Mutational analysis of a minibinder against an archaeal class IV adenylate cyclase

A loop glycine, its backbone open to hydrogen bonding, marks the binding site on this archaeal class IV adenylate cyclase. A leucine and an alanine flank it, and two helices border the surrounding surface. All structures and binding outcomes described here come from computation, not measurement.

Target sequence: MLEIEVKILDIDTRAVENRLLELGAQKVFDGKVCTVFYDFPDGRLSREDKTLRLRTKGSVAEFTFKRKLSTEGAKIAYEQEVCVSNYETMRTILRRLGFQELSGVEKTRTSYVLGAVHVDIDTLPGIPTFLEVEAPDQSTLESIVVLLGFTMRDAKPWTGKEVRDHYNRQKPYGPSGTVRE

Starting binder, 66 residues: NSRQKLIMLQVNAAMYLIKKGDDAGIEKLVALAKDQKNKFLLSIIRGAFKKAGREFPFEEELEKLQ

Modelled complex:
């Protein structure tokens, strides 16, 4: 399934949720999301623009494959996802197939659906709350971005890693910095 | 906007039926889109057809609403 999405940084959560509810969106998740990524030791999946992840969303475990296709204007990716009945068994299967566990990501997420549109409100340590907006086509994506109170100039075609890297670069102090008096 | 919220609830229900393989969901989307004059709602319903892998039958009507 092709996925088209953008991220919108540093949002007012209450304002966005009010707009979503006024539009008739339905909340479908609110809680912690813990993700572990997998690759072969030689980084083969990453070199091929592929992502393999196992994550928990509340009591549900999800196994997801993604292949990035484009980041012009919006992130377009091929995605397939299944629920797995046993998280630890899936971890064991992946390790026996030769995958390594990479660093994980933990976040708090609130999710809304509006027809075929998915809107996620994400919070991570050190990162201002941001949106992920996913739509089945560009026209629908642009419509919802505007109705939520933004413009397409606010919309970044970024991965989660790119969001994290953006805020890590904004740290004000370096190890060799000099303090003025 | 009570009417918009009700239409969106019906779109969400139609998408659930489509996910379960029930074509009654497509028939519902057609009914909701027919004669729809709200550009936002018609655009969202168009997105629902795209997600379902089905041709949207009201492209010309949507273009007229700008």
């Amino acid at each position: 399934m092709l996925e088209i999405e953008v991220k919108i940084l540093d949002i007012d959560t209450r304002a966005v949720e009010n707009r979503l509810l006024e539009l008739g969106a339905q909340k479908v998740f609110d809680g912690k999301v813990c993700t572990v990524f997998y690759d072969f030791p030689d980084g083969r999946l990453s070199r091929e623009d592929k992502t393999l992840r196992l994550r928990t969303k509340g009591s549900v475990a999800e196994f997801t494959f993604k292949r990035k296709l484009s980041t012009e204007g919006a992130k377009i990716a091929y995605e397939q996802e299944v629920c797995v009945s046993n998280y630890e068994t899936m971890r064991t299967i992946l390790r026996r197939l030769g995958f390594q566990e990479l660093s994980g990501v933990e976040k708090t997420r609130t999710s809304y659906v509006l027809g075929a549109v998915h809107v996620d409100i994400d919070t991570l340590p050190g990162i201002p709350t941001f949106l992920e907006v996913e739509a089945p086509d560009q026209s629908t994506l642009e419509s919802i971005v505007v109705l939520l109170g933004f413009t397409m100039r606010d919309a970044k075609p970024w991965t989660g890693k790119e969001v994290r890297d953006h805020y890590n670069r904004q740290k004000p102090y370096g190890p060799s910095g000099t303090v003025r008096e | 906007n009570s009417r918009q919220k009700l239409i969106m609830l019906q779109v969400n229900a139609a998408m659930y039926l489509i996910k379960k393989g029930d074509d009654a969901g497509i028939e519902k989307l057609v009914a909701l889109a027919k004669d729809q004059k709200n550009k936002f709602l018609l655009s969202i319903i168009r997105g629902a057809f795209k997600k379902a892998g089905r041709e949207f039958p009201f492209e010309e009507e949507l273009e007229k609403l700008q």

On binder helix 1, K5 lies against target E22 and G24, M8 covers target G24 and L114, and N12 hydrogen-bonds to the backbone of the target's loop glycine, G115. On binder helix 3, F40 meets target L23 and L147, R46 forms a salt bridge with target D137, and K50 and K51 rest on target P136 and A116, respectively. Each trial mutates the incumbent, the best binder so far.

In trial 1, should Q4A and S43I be made, recognition of the target is predicted to improve. Binder S43 only grazes the target, whereas I43 settles against target S143, plausibly burying more surface. Binder A4 gives up marginal contacts, and R46 trades its salt bridge for a hydrogen bond to target S139. Neither mutation is tested alone, and both are carried forward.

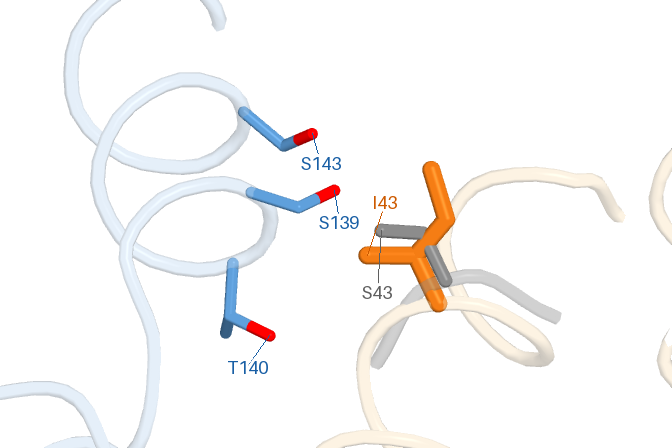
Binder S43I beside target S139, T140 and S143, with the old side chain gray, the new one orange and target residues blue. Only one of the repeated predictions is pictured each time, with dashes for its possible hydrogen bonds; some don't hold up in repeat predictions, and the text doesn't count them.

For N12Q with K51I, trial 2, the prediction is a large setback. In the incumbent, N12 hydrogen-bonds to target Q26 and the G115 backbone, while K51 pairs with target E3 and rests on A116. The variant cannot be placed reliably, so disruption of these interactions is only an inference. The incumbent stands.

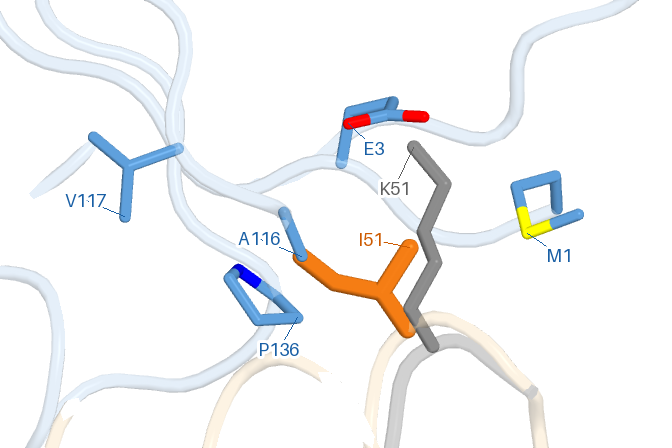
Binder K51I laid onto the earlier design's pose, near target M1, E3, A116, V117 and P136.

Trial 3, A4Q with K50V, leaves the modelled hold on the target tighter than the incumbent's. The restored binder Q4 hydrogen-bonds to the backbone of target L23. Binder V50 covers target P136 and D137 as lysine did, but with a shorter, less flexible side chain. Binder R46 regains its salt bridge, although N12 loses its bond to target G115. Both mutations are kept, their separate contributions unresolved.

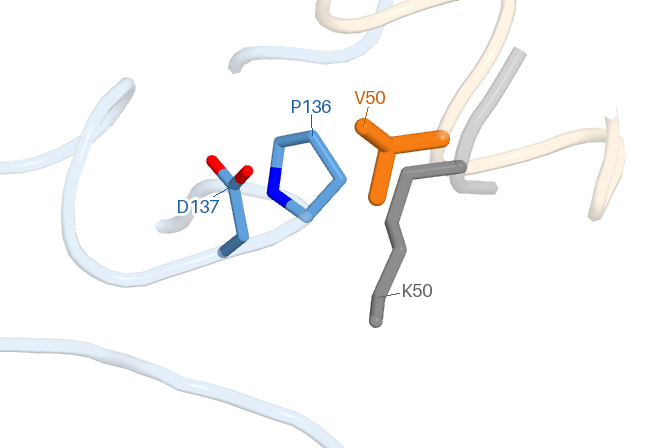
Binder K50V beside target P136 and D137.

In trial 4, I43L with I44T is expected to lower affinity sharply. The binder's isoleucines sit against target S143 and L114, respectively, whereas their replacements only skim the surface. Leucine branches differently, and threonine brings a smaller, polar group to a hydrophobic patch, so poorer packing is a likely cause. The pair is discarded.

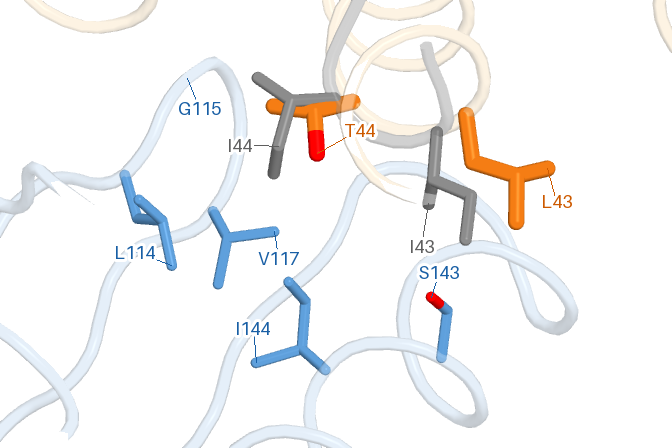
Binder I44T and I43L with target L114, G115, V117, S143 and I144.

What K5D and I43A do to predicted binding in trial 5 is reduce it greatly. Binder K5 makes only light contact, while D5 forms a salt bridge with target R19 but also approaches the like-charged E22. Binder A43 loses the packing on target S143 and bonds through its backbone to target T140. The whole pose shifts, perhaps through altered charge and lost bulk together. Neither mutation is retained.

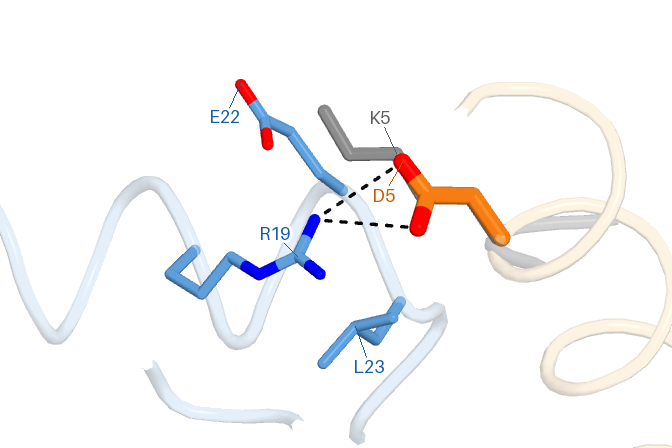
Binder K5D near target R19, E22 and L23, with the old binder laid onto the new pose.

Predicted affinity for L9A with A48T, trial 6, shows no real departure from the incumbent. Binder position 9 loses a faint contact with target Q26, while position 48 goes from brushing target A116 to resting on G115. These changes may be minor or may cancel, and the incumbent remains.

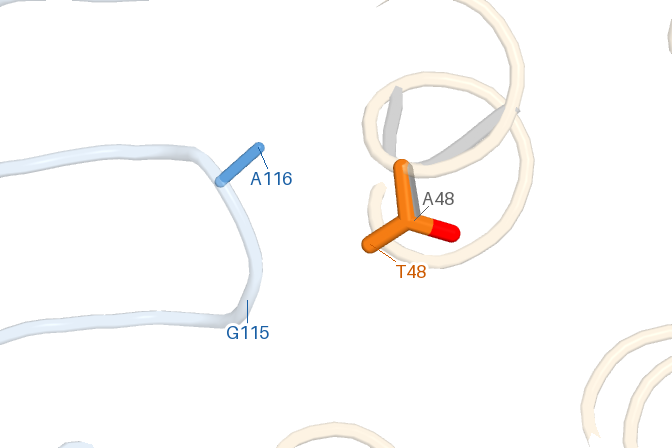
Binder A48T beside target G115 and A116.

Should G47A be made, as in trial 7, computed recognition improves. Binder G47 scarcely reaches the target, whereas the alanine methyl group fits against target P136 and T140. It probably fills a small gap, and alanine's greater helix propensity may also steady helix 3. The mutation joins the incumbent.

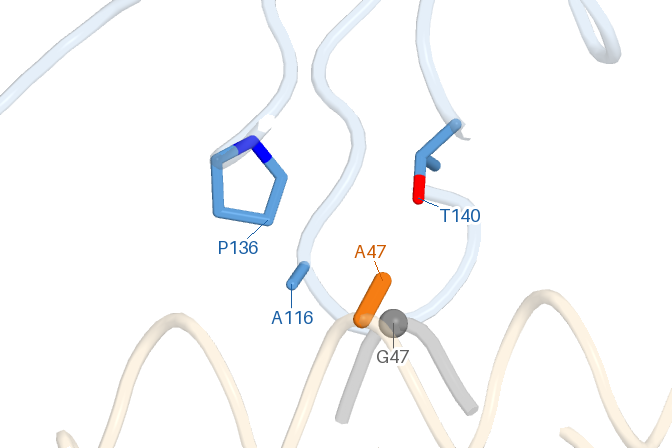
Binder G47A with target A116, P136 and T140.

Trial 8, F40M with V50E, amounts to a major predicted setback. In the incumbent, F40 spans target L23 and L147, and V50 lies on target P136 and D137. The variant has no dependable binding geometry. Losing a rigid ring between leucines and placing a carboxylate near an aspartate are both plausible causes, and both mutations are dropped.

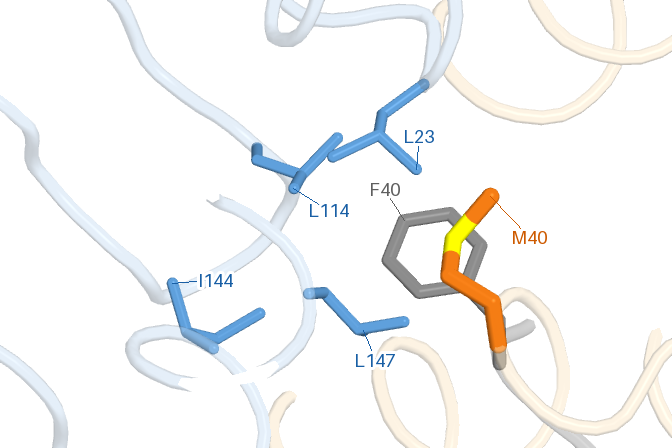
Binder F40M with target L23, L114, I144 and L147.

M15A, in trial 9, leaves the binder's predicted hold tighter. Binder M15 lies across target G115 and A116, whereas A15 touches only the glycine. The contacts alone do not explain the gain, though a small side chain may sit more easily against this loop. M15A is carried forward.

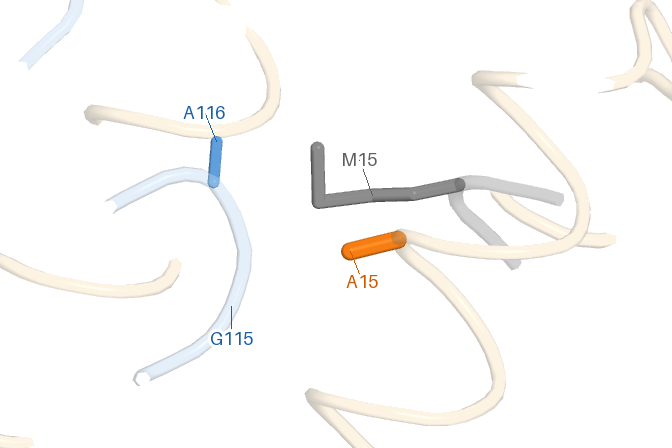
Binder M15A beside target G115 and A116.

In trial 10, I44F is expected to lower affinity for the target. Binder I44 contacts target L114, and the phenylalanine also reaches target V117, I144 and L147. However, binder F40 loses target L23 and binder I43 loses target S143, suggesting that the ring finds room at its neighbours' expense. Isoleucine stays.

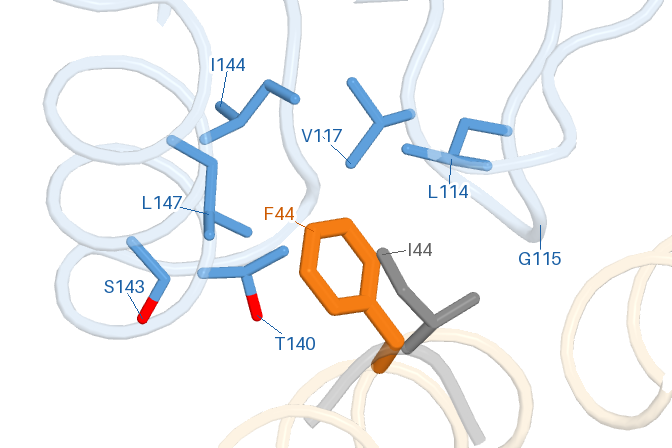
Binder I44F among target residues including L114, V117, S143, I144 and L147.

What M8I with V50K does to modelled binding in trial 11 is reduce it. Both positions keep their partners, target G24 and L114 for I8 and target P136 and D137 for K50, but binder R46 loses its salt bridge. Lysine may compete for the aspartate, although the starting design accommodates both K50 and that bridge, and M8I could equally be responsible. The incumbent is unchanged.

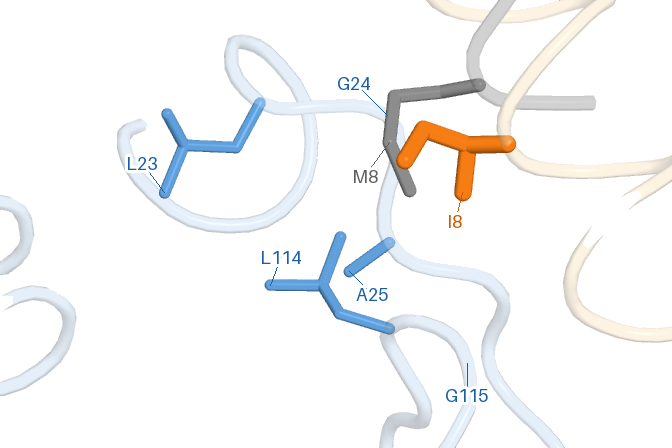
Binder M8I with target L23, G24, A25, L114 and G115.

Computed affinity for N12E with K51Y, trial 12, shows a steep decline from the incumbent. There, binder N12 again hydrogen-bonds to the target G115 backbone, whereas E12, whose carboxylate cannot donate a hydrogen bond, merely grazes target Q26 and V113. Binder Y51 keeps target A116 but loses P136. Either loss could matter, and the pair is set aside.

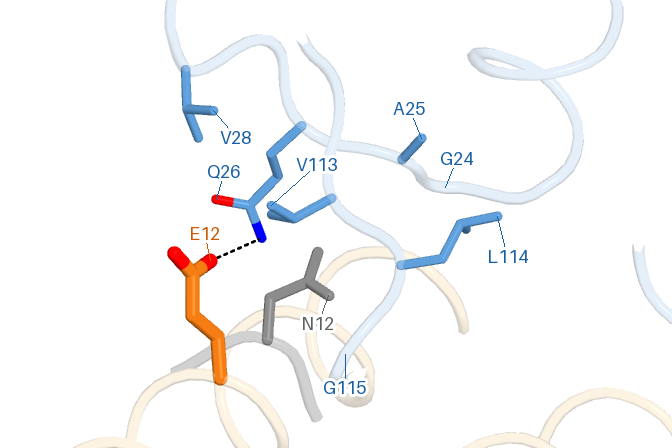
Binder N12E near target residues including Q26, V113, L114 and G115.

Should R46M and A47Y be made, as in trial 13, recognition is predicted to deteriorate severely. No reliable placement emerges for this variant. Methionine cannot reproduce the salt bridge to target D137, and tyrosine is probably too large for the space that alanine occupies against target P136 and T140. Neither is adopted.

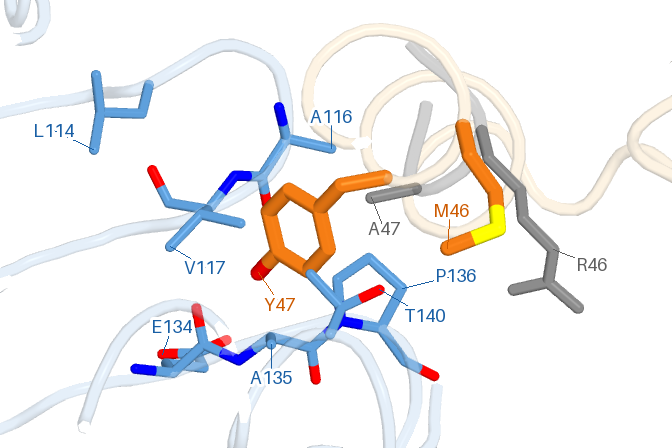
Binder A47Y and R46M laid onto the earlier design's pose, near target residues including A116, V117, P136 and T140.

For N12T with K51T, trial 14, the prediction is a large setback. Binder T12 preserves the hydrogen bond to target G115 and adds contact with target V113, so that bond alone is not sufficient. The short T51 hardly reaches target A116 and P136, which lysine covers, and binder I44 comes away from target L114. This lost packing may explain the result, and the incumbent stands.

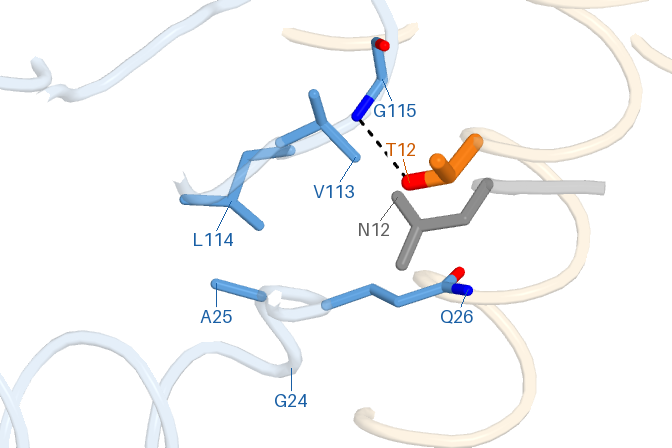
Binder N12T near target residues including Q26, V113, L114 and G115.

E60K, in trial 15, leaves the predicted hold about as it was. This position on binder helix 4 has no persistent target contact with either charge. A salt bridge appears between binder K51 and target E3 without evident benefit, and the mutation is not kept.

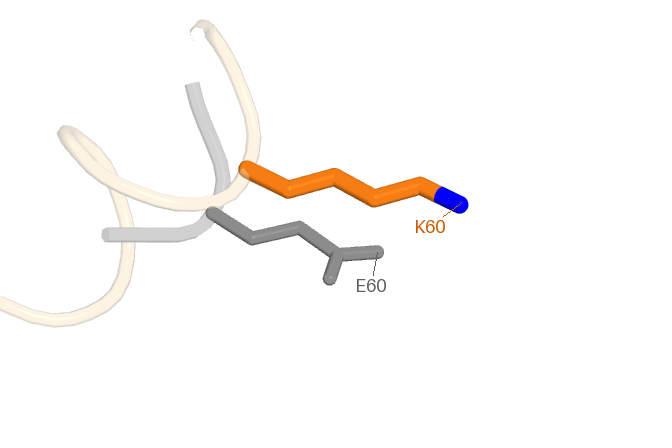
Binder E60K, with no target residue close enough to be drawn.

The best design overall is the one from trial 9. It carries M15A, S43I, G47A and K50V, has a confidently modelled interface, and is predicted to bind far better than the starting binder.

Final binder: NSRQKLIMLQVNAAAYLIKKGDDAGIEKLVALAKDQKNKFLLIIIRAAFVKAGREFPFEEELEKLQ

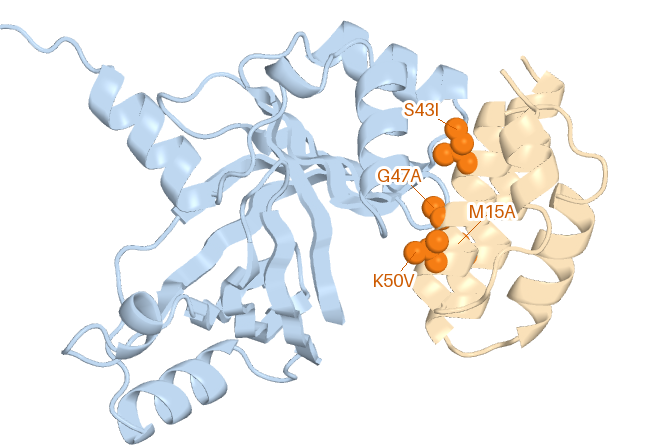
The final complex, with the target pale blue, the binder pale orange and side chains that differ from the start as orange spheres.

The predictions favor a binder that covers the target's leucines, L23, L114 and L147, with the well-fitted hydrophobic side chains of M8, F40 and I44, and sets I43 against target S143. They favor alanine at binder positions 15 and 47, facing target G115 and P136, with compact V50 nearby and R46 paired with target D137. Binder N12 and K51 are best retained beside target G115 and A116, although they are only ever mutated together. A bulky ring at binder position 44 is disfavored despite its wider reach. With less certainty, because the evidence comes from paired mutations, the predictions also argue against a polar residue at binder position 44, a large one at 47, replacement of F40 or I43, and acidic side chains at 5, 12 or 50.